# Nanobody variants against an Ilumatobacter anti-sigma factor antagonist

Target, an anti-sigma factor antagonist from Ilumatobacter (possibly a single domain): MDHQSDPSVDDLSVEADGNRLLVRGEIDAHTAPRLGQALEAIDGDVVLDLSETDFVDSSGLRVLVQHHQAFAARNSSMVIADPSSPVERVFELSSLDDFFDIRHS

Starting nanobody, numbered sequentially along the chain: EVQLVESGGGLVQAGDSLRLSCTASGRTSNIYSIAWFRQAPGKEREFVSVINWKDGIADYADSVRGRFSISADSAKNTVYLQMNSLKPEDTAVYYCAVDLVFQEGPSEDEEDYQHWGQGTQVTVSS

All structures and outcomes here are computed predictions, and none has been checked by experiment.

## Variant 1: Leu100→Pro/Asp112→Asn

The model cannot place the starting nanobody reliably, so neither of these CDR3 residues has a known partner. What happens when the loop gains a proline and loses a charge?

Result: The variant scores below the parent sequence and is dropped. Its placement is also uncertain, so contacts offer no explanation.

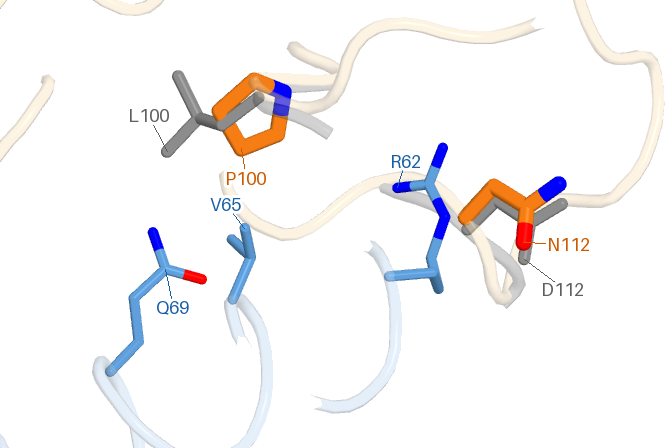
Leu100→Pro/Asp112→Asn near target Arg62, Val65 and Gln69, with the parent overlaid on the new pose; old side chains are gray, new ones orange and target residues blue. Only one of the repeated predictions is pictured each time, with dashes for its possible hydrogen bonds; the text follows the consensus of the predictions, so the two can differ.

## Variant 2: Val101→Glu/Gln114→Ala

Neither CDR3 residue has a defined contact. How does the loop respond to an added acid and a shortened side chain?

Result: The pair is computed to be unfavorable and is discarded. No reliable pose emerges, and the two effects cannot be separated.

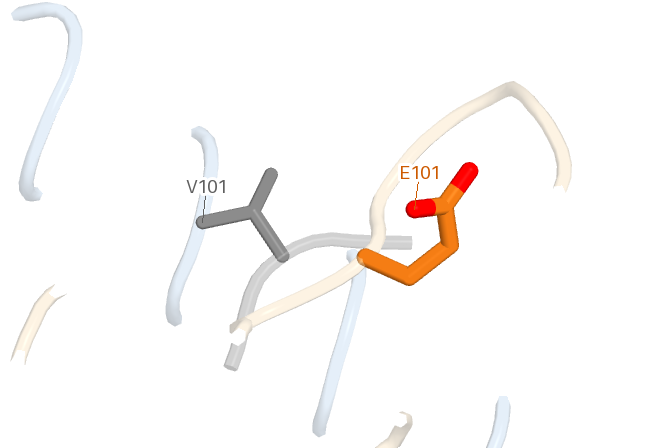
Val101→Glu, with the parent overlaid on the new pose and no target residue close enough to draw.

## Variant 3: Asp99→Ala/Phe102→Tyr

These CDR3 residues also lack established partners. What follows from removing a carboxylate and adding a ring hydroxyl?

Result: By the model, this variant is less likely to bind, so the parent sequence stays. The pose remains unresolved and suggests no cause.

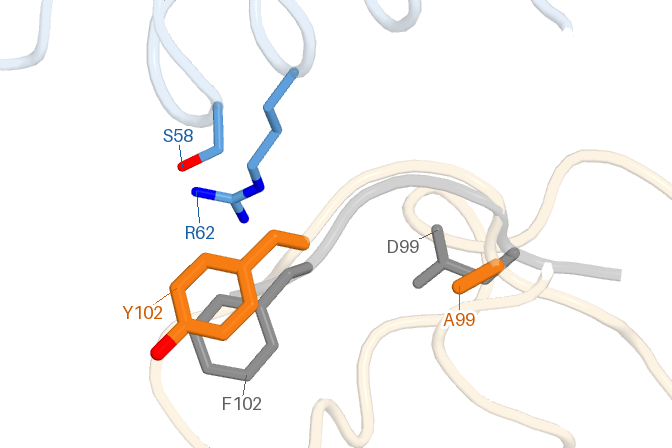
Asp99→Ala/Phe102→Tyr with target Ser58 and Arg62.

## Variant 4: Phe102→Tyr

With Phe102 still lacking a known contact, what does the hydroxyl do alone?

Result: The variant scores about level with the parent sequence and is not adopted. Tyr102 makes a backbone hydrogen bond to target Ser58, to no evident benefit. This points to Asp99→Ala as the likely liability in variant 3.

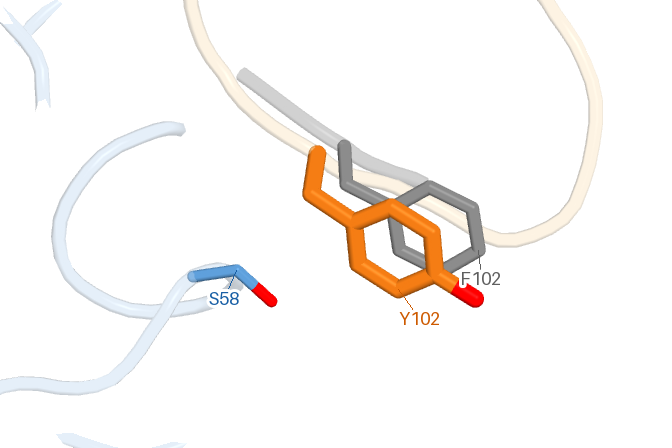
Phe102→Tyr with target Ser58.

## Variant 5: Asp112→Glu

Asp112 has no defined partner so far. How does the same charge fare on a longer side chain?

Result: It scores below the parent sequence and is set aside. Without a trustworthy pose, the reason stays open.

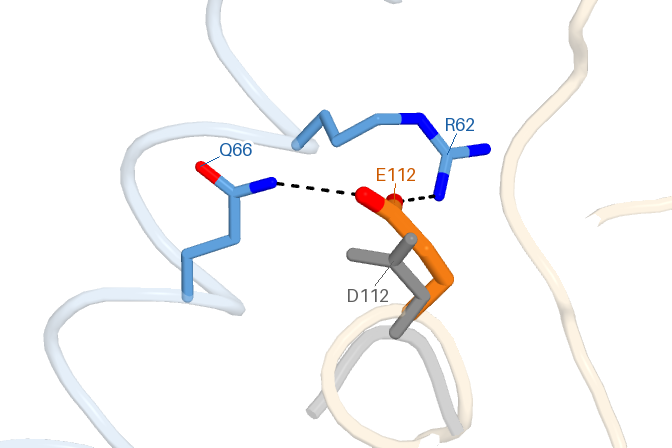
Asp112→Glu with target Arg62 and Gln66.

## Variant 6: Leu100→Phe/Glu111→Gly

Neither CDR3 residue has a reliable contact. What comes of adding a ring at one position and removing the side chain at the other?

Result: The combination is computed to be favorable and becomes the parent sequence. The nanobody now has a defined pose: Phe100 rests against target Ser95, while Gly111 grazes Val65, Gln66 and Gln69 on a target helix. The ring may supply packing, and glycine may relieve crowding or unwanted charge, but this variant cannot divide the credit.

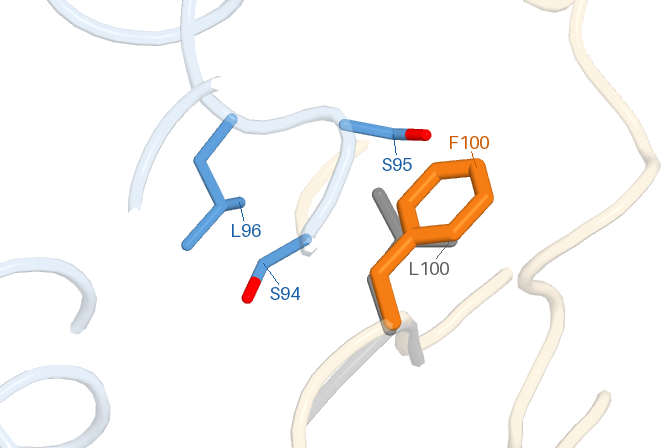
Leu100→Phe with target Ser94, Ser95 and Leu96.

## Variant 7: Arg27→Gln

In CDR1, Arg27 forms salt bridges with target Asp97 and Asp98, hydrogen-bonds to the backbone of Glu92 and lies against Ser95. What happens with a neutral polar residue here?

Result: The variant scores far below the parent sequence and is rejected. The defined pose disappears. Glutamine cannot form salt bridges, so arginine's charge probably anchors the nanobody to this acidic loop.

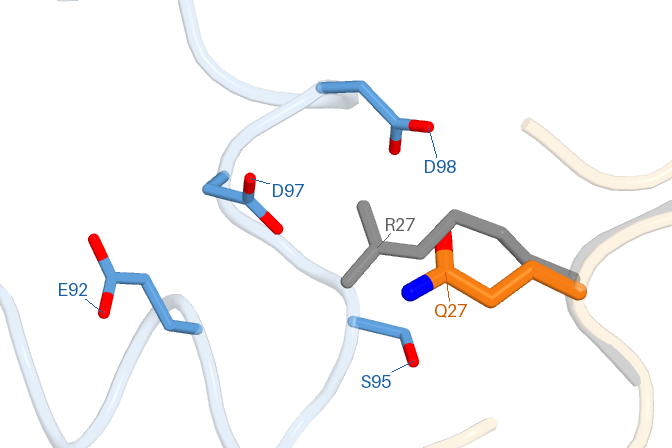
Arg27→Gln, overlaid on the parent's pose, with target Glu92, Ser95, Asp97 and Asp98.

## Variant 8: Val101→Thr/Tyr113→His

Val101 nestles against target Ser58, Leu61, Arg62 and Leu96, with a backbone hydrogen bond to Arg62. Tyr113 has one to target Gln69. How do more polar replacements fare?

Result: The model finds this variant much less likely to bind, and it is dropped. It no longer docks reliably. A threonine hydroxyl may suit the leucine-lined patch poorly, though histidine could be equally responsible.

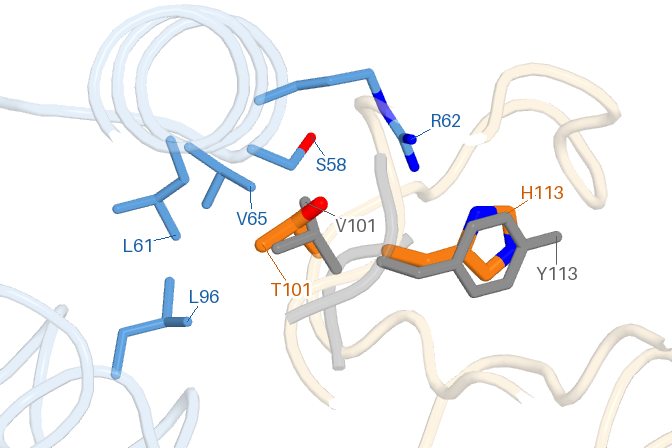
Val101→Thr/Tyr113→His with target Ser58, Leu61, Arg62, Val65 and Leu96.

## Variant 9: Phe100→Met

Phe100 rests on target Ser95. What is the effect of exchanging its ring for a flexible hydrophobic chain?

Result: The substitution is computed to be strongly unfavorable, so Phe100 stays. The pose becomes uncertain, suggesting that this position needs the ring's shape and rigidity as well as hydrophobicity.

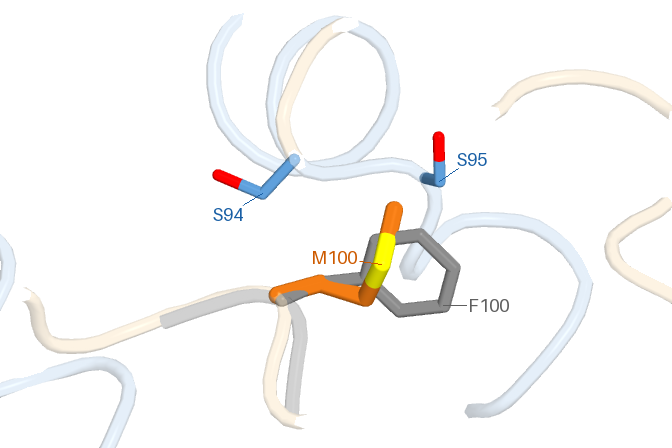
Phe100→Met with target Ser94 and Ser95.

## Variant 10: Gly111→Tyr

Gly111 only brushes target Val65, Gln66 and Gln69. What does a large aromatic side chain do here?

Result: This variant scores far above the parent sequence and replaces it. Tyr111 lies across target Gln66, Gln69 and Ala70. Elsewhere, binder Asp112 gains packing against target Gln66, and binder His115 against target Phe99. The ring probably covers helix surface that glycine leaves bare and helps seat the rest of CDR3.

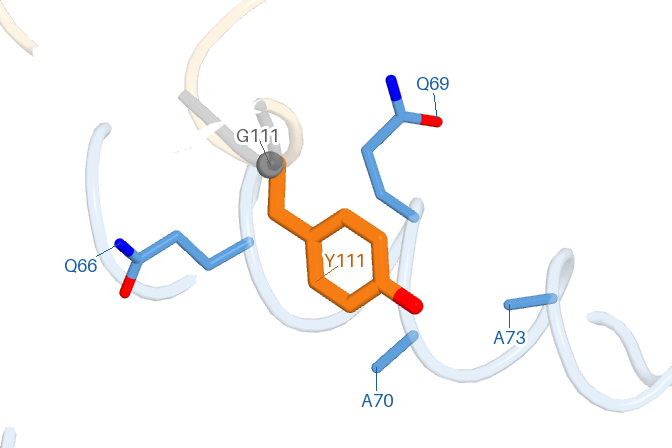
Gly111→Tyr with target Gln66, Gln69, Ala70 and Ala73.

## Variant 11: Asp109→Asn

In CDR3, Asp109 hydrogen-bonds to target Gln66. What changes with a neutral residue of similar size?

Result: The variant is more likely to bind, by the model, and becomes the parent sequence. Asn109 loses the hydrogen bond and only skims Gln66, so the contacts do not explain the gain. One possibility is reduced repulsion within this acidic stretch of CDR3.

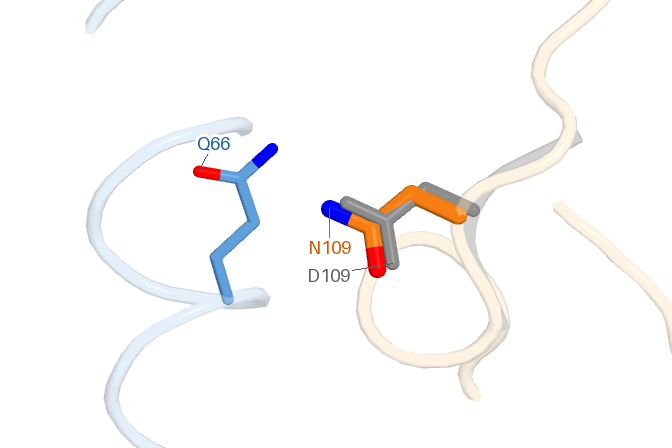
Asp109→Asn with target Gln66.

## Variant 12: Tyr111→Ser

In the current parent, Tyr111 covers target Gln66, Gln69, Ala70 and Ala73. How does a small residue that keeps a hydroxyl compare?

Result: Serine scores far below tyrosine and is not kept. It reaches only Gln66. Together with the glycine comparison, this suggests that the broad ring is what counts.

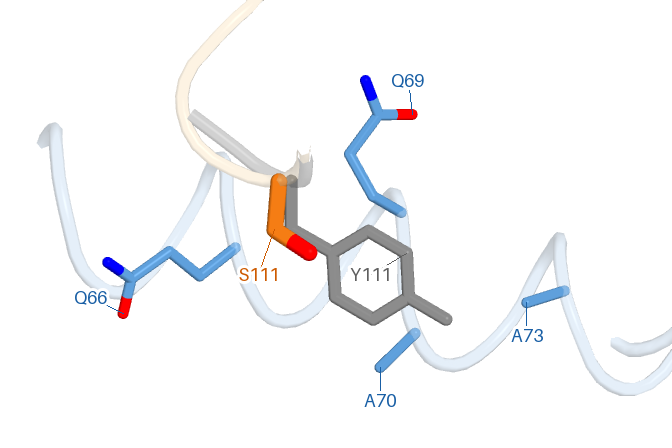
Tyr111→Ser with target Gln66, Gln69, Ala70 and Ala73.

## Variant 13: Phe100→Leu/Tyr113→Met

Phe100 contacts target Ser95, and Tyr113 makes a backbone hydrogen bond to target Gln69. What happens when both rings give way to nonaromatic hydrophobic residues?

Result: The pair is computed to be highly unfavorable and is discarded. Yet Leu100 touches target Ser95 and Leu96, and Met113 keeps the hydrogen bond, so the contacts do not account for the drop. A need for a ring at 100 would fit variant 9, but Met113 may also contribute.

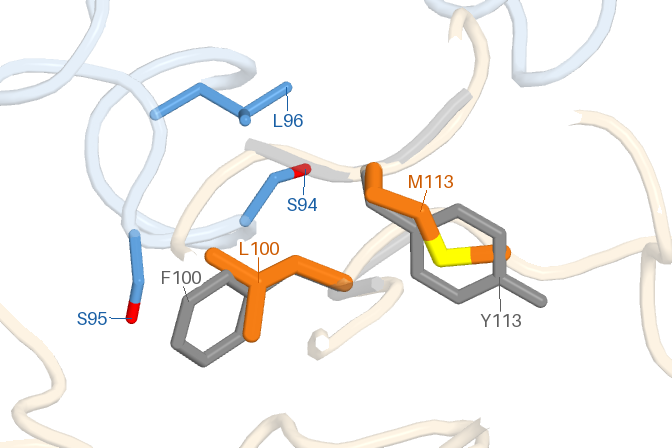
Phe100→Leu/Tyr113→Met with target Ser94, Ser95 and Leu96.

## Variant 14: Pro106→Leu

Pro106 in CDR3 makes no lasting contact with the target. What does freeing its backbone do?

Result: The variant scores about the same, and the parent sequence stays. Leu106 does not engage the target either, which probably explains the tolerance.

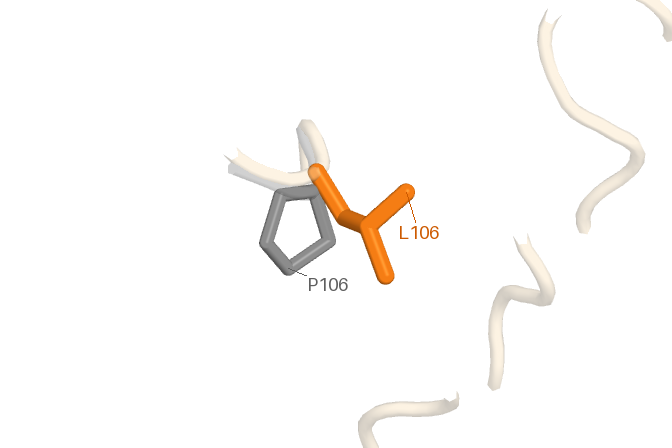
Pro106→Leu, with no target residue close enough to draw.

## Variant 15: Asp112→Thr/Tyr113→Ser

Asp112 lies against target Arg62 and Gln66, making a salt bridge and a backbone hydrogen bond with the first and a hydrogen bond with the second. Tyr113 has its backbone bond to target Gln69. How do two small hydroxyl residues fare?

Result: By the model, this variant is far less likely to bind, and it is rejected. The nanobody docks differently: Thr112 meets target Phe55 and Val56, hydrogen-bonding to the latter's backbone, while Ser113 grazes Val90 and Leu93. Losing the salt bridge, the ring or both may undo the original pose.

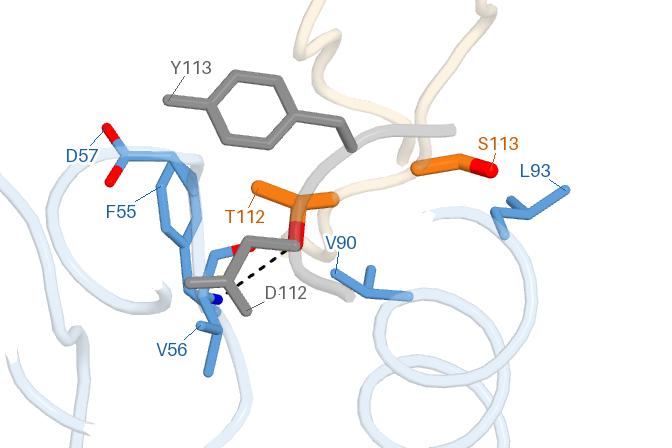
Asp112→Thr/Tyr113→Ser, with the parent overlaid on the new pose, near target Phe55, Val56, Asp57, Val90 and Leu93.

## Variant 16: Asp99→Pro

Binder Asp99 forms a salt bridge with target Arg62. What is the effect of a rigid, uncharged residue here?

Result: The substitution scores below the parent sequence and is dropped. Pro99 has no stable contact, and the pose shifts. Binder Phe100 leaves target Ser95 for Val65, Leu96 and Phe99, while hydrogen bonds from binder Glu1 to target Asp98 and binder Asn30 to target Ser95 disappear. The acid probably helps position the loop, consistent with variant 3, although proline's stiffness may add to the cost.

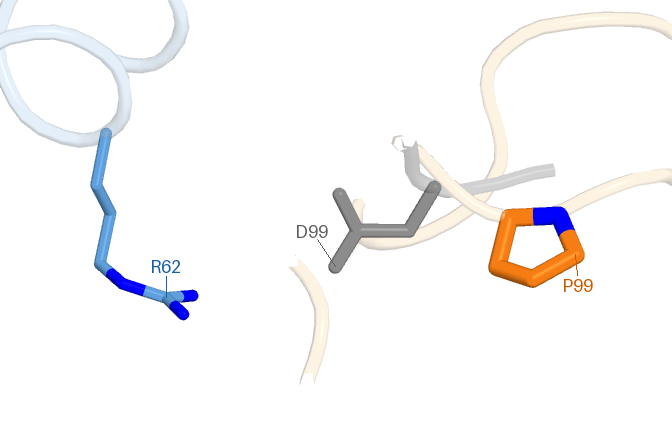
Asp99→Pro with target Arg62.

## Variant 17: Gln103→Asp/Pro106→Leu

In CDR3, Gln103 rests against target Arg62, while Pro106 has no persistent partner. What do an acid and a leucine do together?

Result: The pair is computed to be favorable and becomes the parent sequence. Asp103 forms a salt bridge with Arg62, and Leu106 still makes no lasting contact. Since Pro106→Leu alone changes little in variant 14, the new charge pair is the likely source of the gain.

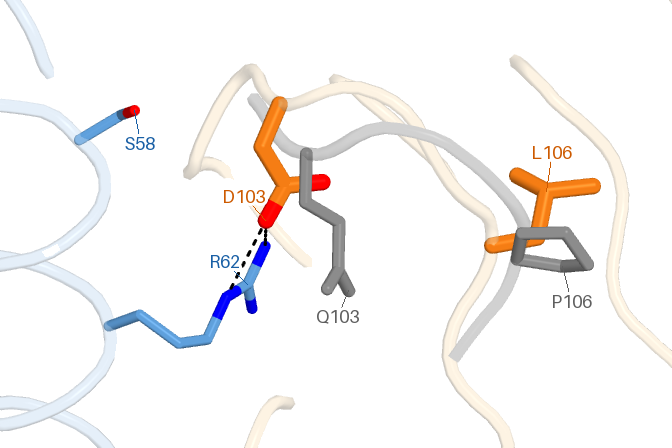
Gln103→Asp/Pro106→Leu with target Ser58 and Arg62.

## Variant 18: His115→Arg

At the end of CDR3, His115 leans on target Phe99. How does a long, positive side chain fare beside the target's acidic loop?

Result: The variant scores far below the parent sequence, so His115 stays. Arg115 gains a salt bridge to target Asp98 and a hydrogen bond to its backbone, but gives up Phe99. Binder Arg27 loses its own bridge to Asp98 and its bond to the backbone of target Glu92. Binder Glu1 stops packing against Asp98, though their like charges sit close. The new arginine seems to compete with an existing anchor.

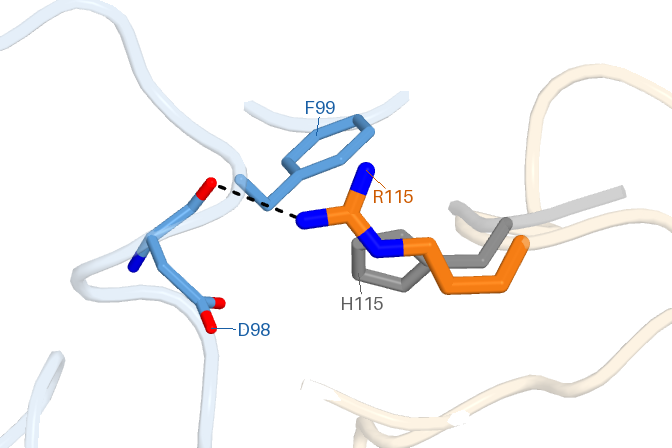
His115→Arg with target Asp98 and Phe99.

## The final design

Variant 17 is the best overall, scoring far above the start with a confidently predicted interface. It carries Leu100→Phe/Gln103→Asp/Pro106→Leu/Asp109→Asn/Glu111→Tyr.

Final sequence: EVQLVESGGGLVQAGDSLRLSCTASGRTSNIYSIAWFRQAPGKEREFVSVINWKDGIADYADSVRGRFSISADSAKNTVYLQMNSLKPEDTAVYYCAVDFVFDEGLSENEYDYQHWGQGTQVTVSS

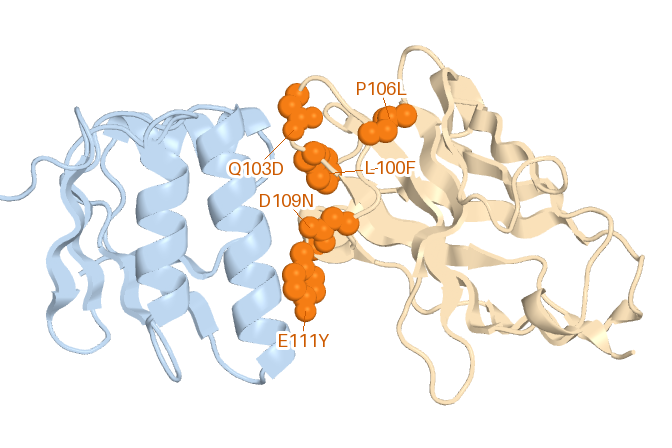
The whole final complex, with the target pale blue, the binder pale orange and side chains that differ from the start as orange spheres.

## What this target wants

Along the target helix from Ser58 to Ala73, the predictions favor acids around Arg62, supplied by binder Asp99, Asp103 and Asp112. They also favor a broad ring at binder position 111, covering target Gln66, Gln69 and Ala70. Binder Val101 fits beside target Leu61 and Tyr113 bonds to target Gln69; both seem worth keeping, though neither is tested alone. At binder position 109, neutral asparagine is preferred to aspartate.

At the target loop from Ser95 to Phe99, the predictions favor binder Arg27 against Asp97 and Asp98, binder Phe100 against Ser95, and binder His115 against Phe99. Binder Glu1, Asn30 and Gln114 add untested contacts in this region.

The predictions argue against neutralizing Arg27, shrinking Tyr111, replacing Phe100 with a flexible chain, putting proline at binder position 99, or adding an arginine at 115 that competes for target Asp98. A new salt bridge appears to help only when it leaves the existing anchors in place.